Minibinder variants against a DUF3892 domain-containing protein

The starting design is an 88-residue helical minibinder that lays its third helix across a DUF3892 domain-containing protein from Bacillota. All structures and binding effects described here are computed, not measured.

Target sequence: MKAIKIKMKRNCGDSRNVQDIDSIYIDAANTYWKKSEVYDYLQKFPKTITVNIAPYPYLIPAMSIQGEKYVRSAANGTSKDNLLMLPRE

Starting binder: NNKEIKEMTKKEKKKLFKEYAKEAGKDLLKANPELDPNDPRIQAIVAELSEKVVDRMLRQVDKFPDMPKSEVAAAIPFMLYIGLMRAV

Structure prediction before any mutation:
């Protein structure tokens, strides 16, 4: 499965913080899924979703310091997360 | 076995997607041991969700005729898992 687009939290349209993502468009039924749902799935079934931007890193589940469930790309070694580089709605 | 989804009849697609949903249901219950696989309420929920997921996937491959089998095989467990977690 591939993450194709992101939807940012309200008033976060220009954010460069991956934790400000609300929903991820995945080619599973080609629709948006809440980040907490994608988190829960990846805890059970790791390495099943890639970011659709080269080098196609896996999505990994992550937890904020405030306890919020989110997802990020497996790092390709920089401060820029490939998930944030997807088209935004 | 090497037949593309777009080359399959509706009956063939439905049979294949039901097989994917059946295997996904087994894996999902195995991954969630707090859910009793012999509980008739759990069985009914999984059966209903499997039917809905198969029907949704049939509509998706009509909309996206070049969708590979591997994408369907991954999407069905994903949708079934999320549907079950919402139901319990």

On the binder's helix 3, Phe78 sits in a hydrophobic patch around target Trp33 and Tyr41. Binder Ala75, Met79, Tyr81 and Ile82 pack nearby, and binder Arg86 pairs with target Glu37. Helix 1 adds a backbone hydrogen bond from Ala31 to target Lys44. Each mutant is built from and compared with the working design, the best sequence so far.

1. M79F replaces a helix 3 methionine that rests on target Ala29 and Trp33. Think of this swap as a large downgrade to predicted binding. No reliable pose emerges, and a rigid ring may be too bulky here.

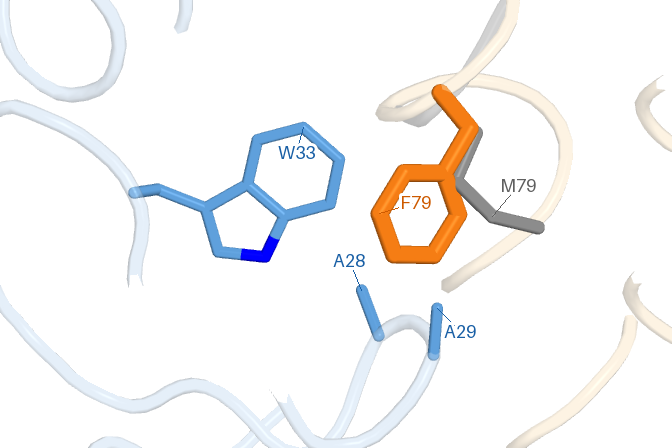
M79F overlaid on the earlier pose near target Ala29 and Trp33, with the old side chain gray, the new one orange and target residues blue. In every panel, a dashed line is a polar contact in that particular model; the text follows the consensus of the predictions, so the two can differ.

2. N32S changes a loop residue that grazes target Lys44, while F78H changes the ring lying against target Met1, Ile26, Trp33, Tyr41 and Ile49. With both swaps present, modelled binding appears greatly diminished. The binder's placement becomes uncertain. Polar histidine in a hydrophobic patch is the likelier cause, though neither swap is isolated.

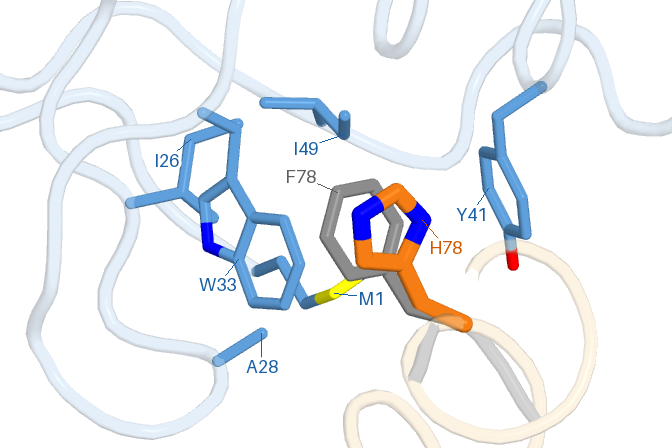
F78H overlaid on the earlier pose, among target Ile26, Trp33 and Tyr41.

3. A75S adds a hydroxyl to the helix 3 alanine touching target Ala28. Computationally, this mutant binds less well than the working design. Its contacts cannot be assigned, but the hydroxyl may shed water without finding a hydrogen-bond partner.

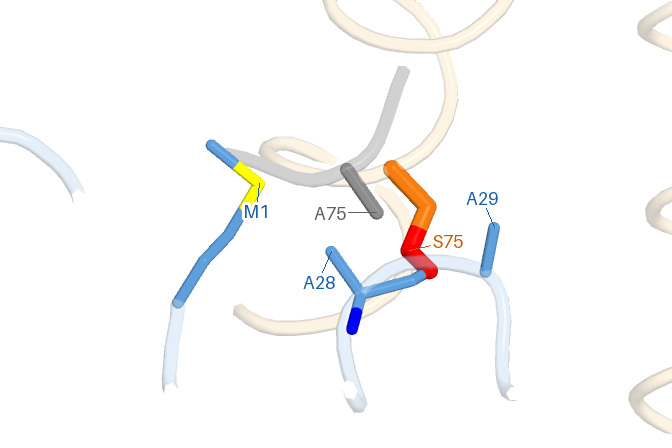
A75S beside target Met1, Ala28 and Ala29.

4. R86Y replaces the helix 3 arginine that forms a salt bridge with target Glu37. In silico, the swap should lower affinity. The modelled pose is unreliable, plausibly because neutral tyrosine cannot preserve the charge pair.

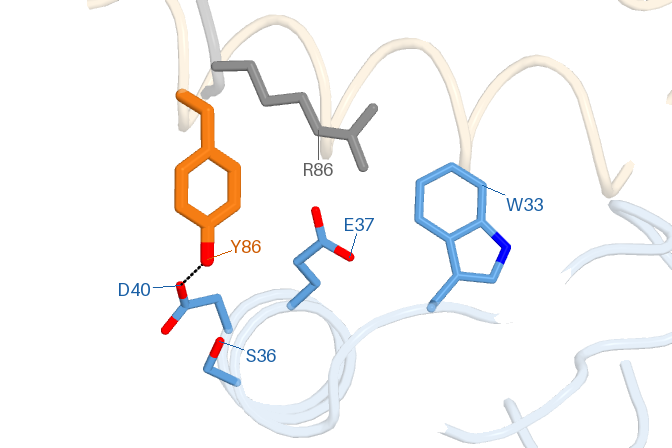
R86Y near target Trp33, Glu37 and Asp40.

5. F78V puts a small, branched side chain where phenylalanine meets the patch around target Ile26, Trp33 and Tyr41. Think of it as a major downgrade to expected binding. No convincing complex forms, and valine probably cannot span the surface the ring covers.

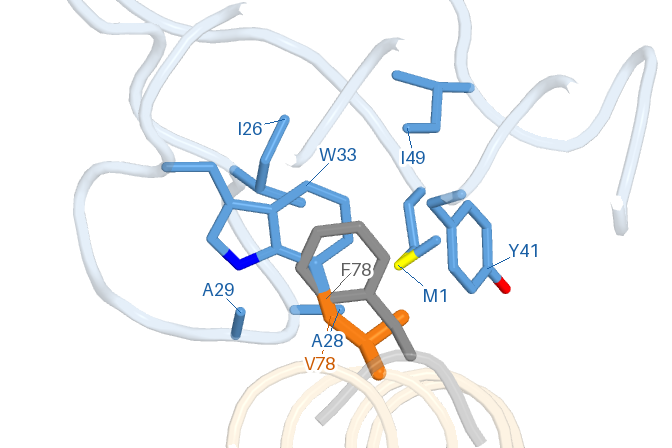
F78V among target Met1, Ile26, Trp33, Tyr41 and Ile49.

6. Y81F removes the hydroxyl from a helix 3 ring lying against target Asp40, Tyr41, Lys44 and Phe45. With this swap, predicted binding appears greatly enhanced. Phe81 keeps the same neighbours, suggesting that the ring does the useful packing and the hydroxyl is costly to bury. Y81F joins the working design.

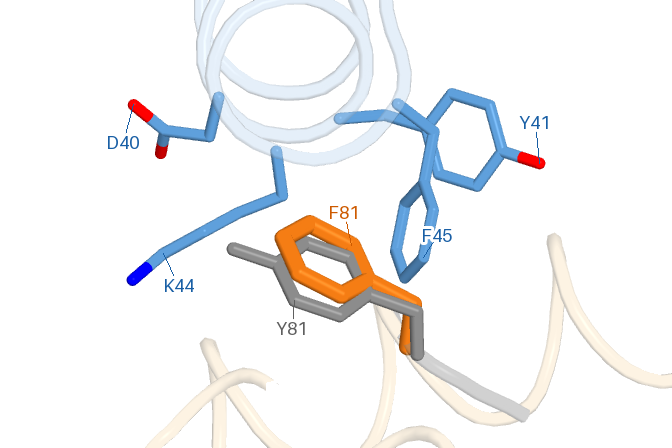
Y81F against target Asp40, Tyr41, Lys44 and Phe45.

7. A31E alters the helix 1 residue whose backbone bonds to target Lys44, and F78V removes the ring touching target Met1, Ile26, Trp33 and Tyr41. Computationally, the double mutant binds far less favorably than the working design. It has no dependable pose. F78V was damaging alone and could explain this, leaving the effect of A31E unknown.

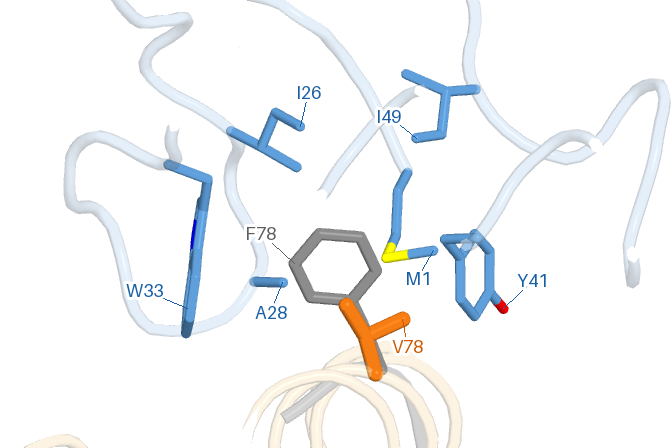
F78V overlaid on the earlier pose, near target Ile26, Trp33 and Tyr41.

8. F78Y adds a hydroxyl to that same ring, amid target Met1, Ile26, Trp33 and Tyr41. In silico, this should sharply lower affinity. The new contacts are unresolved. Aromatic character alone seems insufficient, perhaps because the patch has neither room nor a partner for a polar tip.

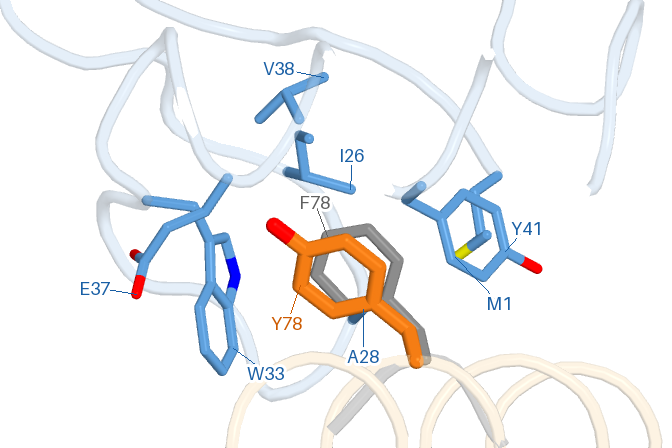
F78Y overlaid on the earlier pose, near target Trp33, Glu37, Val38 and Tyr41.

9. F64M changes a loop residue that brushes target Asn30, and F81S removes the ring resting on target Asp40, Tyr41, Lys44 and Phe45. Think of the pair as a severe downgrade to computed binding. The binder finds no clear placement. Lost packing at position 81 is the likelier cause, although the two effects are not separated.

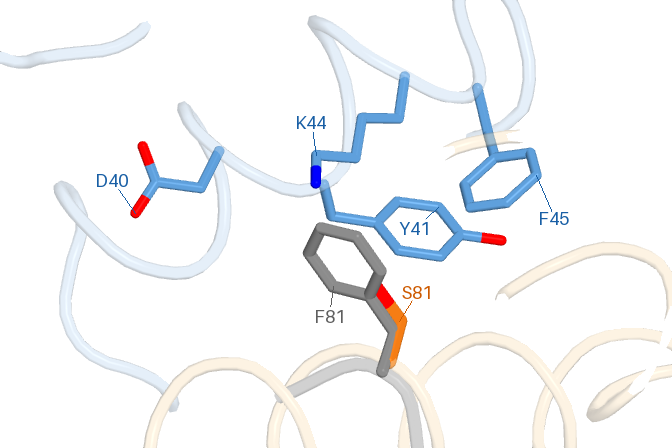
F81S beside target Asp40, Tyr41, Lys44 and Phe45.

10. P77N replaces a helix 3 proline that has no consistent contact with the target. In its presence, modelled binding appears strongly enhanced. Asn77 hydrogen-bonds to target Tyr41. Elsewhere, binder Ala31 settles against target Lys44, and binder Arg56 and Gln60 bond to the backbone of target Ala29 and Ala28, respectively. Proline disrupts helical hydrogen bonding, so its removal may help the whole binder seat itself. P77N is carried forward.

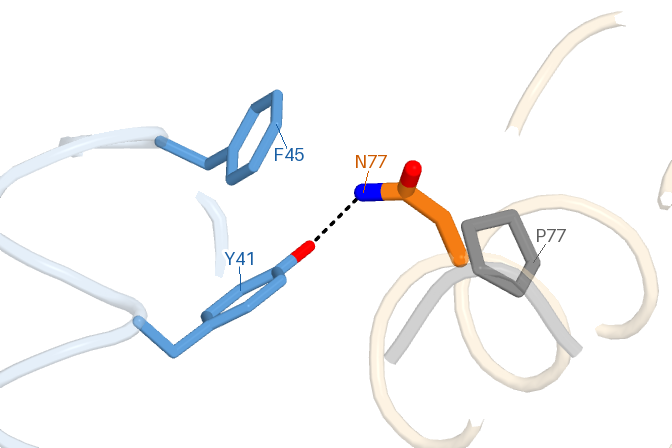
P77N near target Tyr41 and Phe45.

11. R56H shortens the helix 2 residue that bonds to the backbone of target Ala29. Computationally, this mutant binds less favorably than the working design. His56 only skims Ala29, and binder Gln60 loses its bond to target Ala28. Histidine probably lacks the reach to support this edge of the interface.

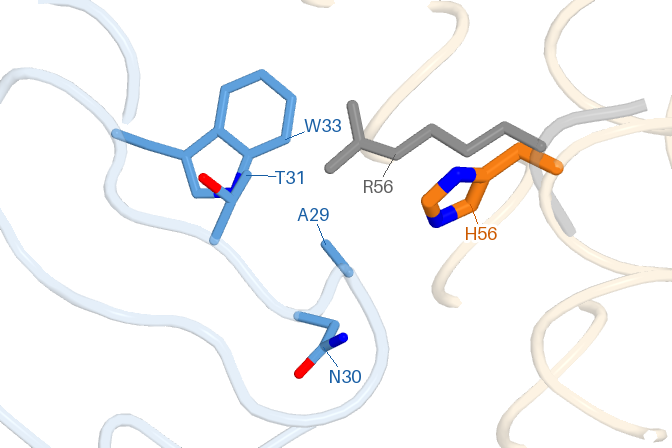
R56H near target Ala29, Asn30, Thr31 and Trp33.

12. L28Y enlarges a helix 1 leucine touching target Phe45, while F81Y returns a hydroxyl to the ring beside target Asp40, Tyr41, Lys44 and Phe45. In silico, the pair should lower affinity substantially. Binder Tyr28 makes no lasting contact, Tyr81 leaves target Asp40, and Ala31 releases target Lys44. Binder Gln60 shifts its hydrogen bond from target Ala28 to Asn30, and binder Met85 meets target Asp40. The hydroxyl at 81 was already unfavorable, and Tyr28 may also dislodge helix 1.

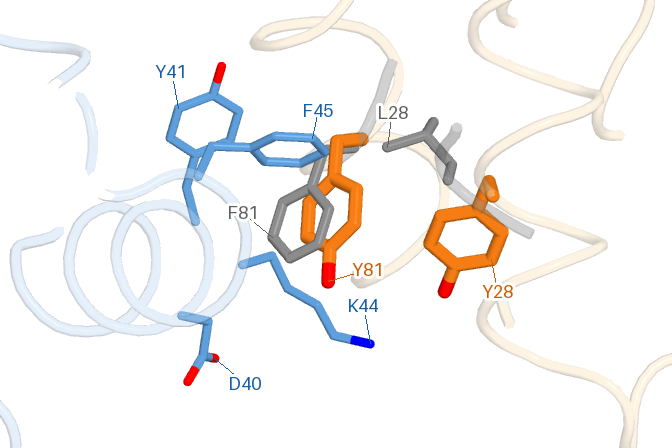
L28Y and F81Y around target Asp40, Tyr41, Lys44 and Phe45.

13. M67Q changes a loop methionine in light contact with target Ala28. Think of this swap as neutral for predicted binding. Gln67 has no regular partner, binder Gln60 gains a hydrogen bond to target Asn30, and binder Phe78 loses touch with target Ala29. The position seems peripheral, and the working design keeps Met67.

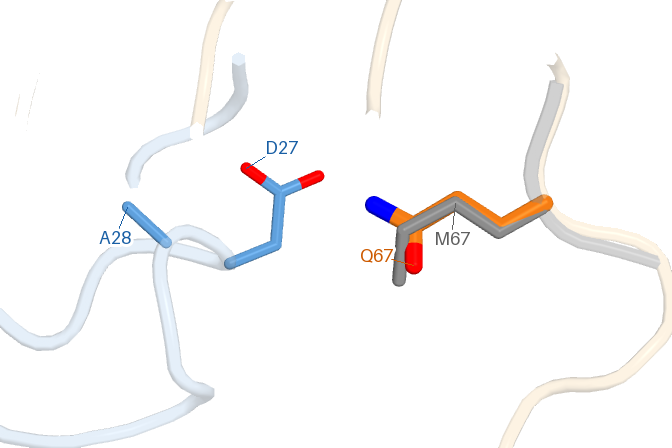
M67Q near target Asp27 and Ala28.

14. M79V shrinks the side chain lying on target Ala29 and Trp33. With valine present, computed binding appears essentially unaffected. Val79 retains only the Trp33 contact, so this site seems to tolerate a smaller aliphatic group much better than a ring. Met79 stays.

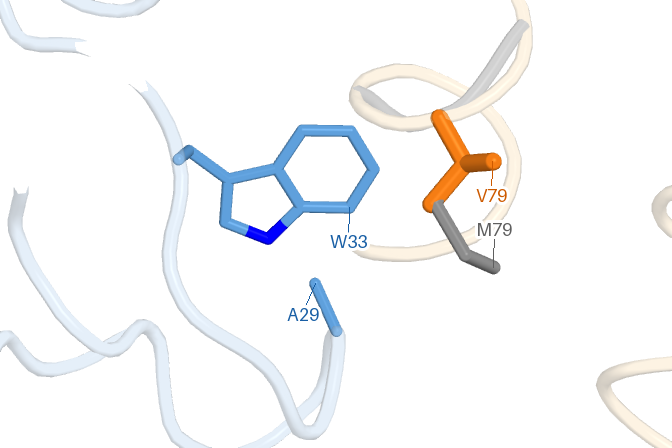
M79V beside target Ala29 and Trp33.

15. I82M replaces a branched helix 3 residue nestled against target Trp33 and Glu37. Computationally, the mutant binds far less well than the working design. Met82 keeps both neighbours, and binder Arg86 gains contact with target Trp33, so the contacts do not explain the drop.

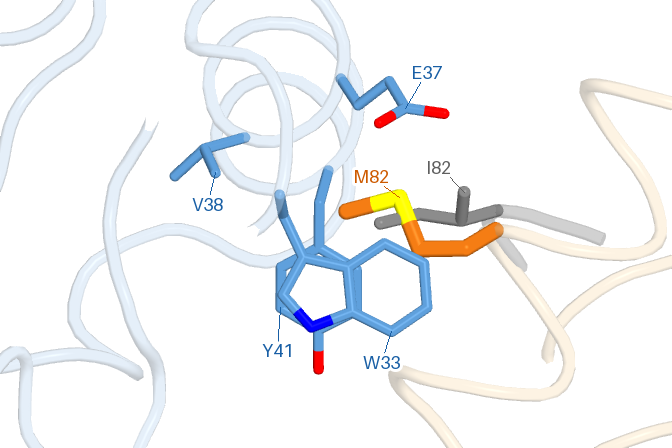
I82M among target Trp33, Glu37, Val38 and Tyr41.

16. I82R puts a positive charge where isoleucine touches target Trp33 and Glu37. In silico, it should reduce affinity greatly. Arg82 keeps both contacts and adds a salt bridge to Glu37, while binder Gln60 loses its packing against target Asn30. As with methionine, a long, flexible chain may fit less well than compact isoleucine.

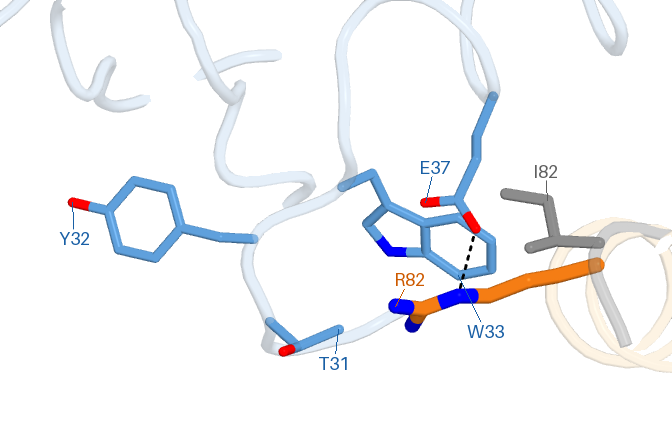
I82R near target Trp33 and Glu37.

17. Q60L replaces the helix 2 glutamine that bonds to the backbone of target Ala28 and leans on target Asn30. With this swap, predicted binding appears much diminished. Leu60 keeps only the Asn30 contact, apparently giving up the hydrogen bond without new packing to compensate.

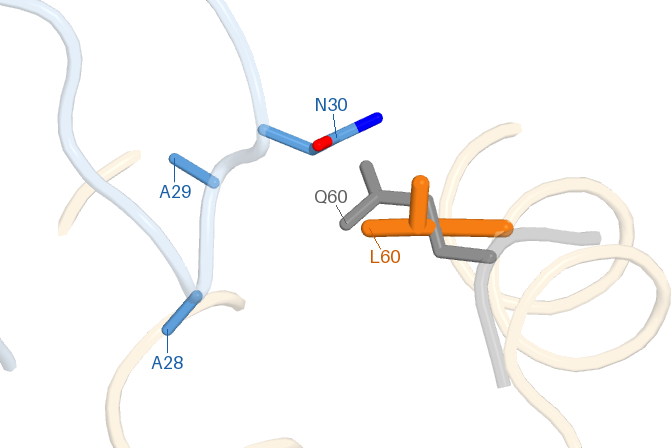
Q60L beside target Ala28, Ala29 and Asn30.

18. Q60L now comes with R86L, removing both the glutamine at target Ala28 and Asn30 and the arginine paired with target Glu37. Think of the combination as a large downgrade to modelled binding. No trustworthy pose results. Q60L alone could account for the drop, though losing the salt bridge may add to it.

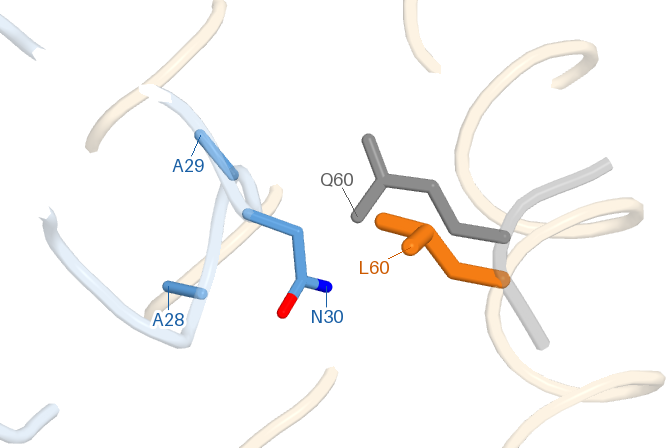
Q60L with target Ala28, Ala29 and Asn30.

19. L28I reshapes the leucine on target Phe45, and Q60I replaces the glutamine contacting target Ala28 and Asn30. Computationally, this mutant binds more favorably than the working design. Ile28 stays on Phe45, joined by binder Asp27, and Ile60 lies against target Ala29 and Asn30. The hydrogen bonds from binder positions 56 and 60 to the target backbone disappear. Added packing may outweigh them, but neither swap can be credited alone. Both are kept.

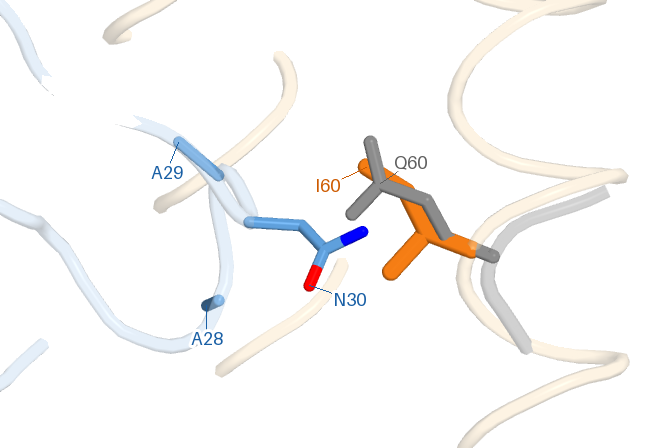
Q60I against target Ala28, Ala29 and Asn30.

The best design overall carries L28I, Q60I, P77N and Y81F. It has a confidently modelled interface and is predicted to bind far better than the start.

Final binder: NNKEIKEMTKKEKKKLFKEYAKEAGKDILKANPELDPNDPRIQAIVAELSEKVVDRMLRIVDKFPDMPKSEVAAAINFMLFIGLMRAV

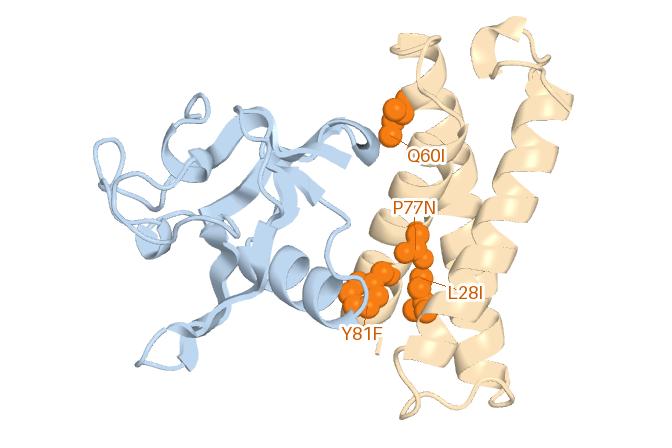
The final complex, with the target pale blue, the binder pale orange and side chains that differ from the start as orange spheres.

Against this target, the predictions favor a largely hydrophobic face on the binder's helix 3. Phenylalanine suits position 78, over target Ile26, Trp33 and Tyr41, and position 81, beside target Lys44 and Phe45. Around these rings, they favor alanine at 75, isoleucine at 82, and methionine or valine at 79. The preferred polar residues flank this face, with binder Asn77 bonding to target Tyr41 and binder Arg86 pairing with target Glu37. On the supporting helices, the predictions favor a long arginine at 56 and isoleucines together at 28 and 60, with Ala31 close to target Lys44.

They argue against hydroxyls at binder positions 75, 78 and 81, a small residue at 78, phenylalanine at 79, proline at 77, leucine at 60 and long, flexible chains at 82. At that last position, even an added salt bridge does not make up for losing isoleucine in predicted binding.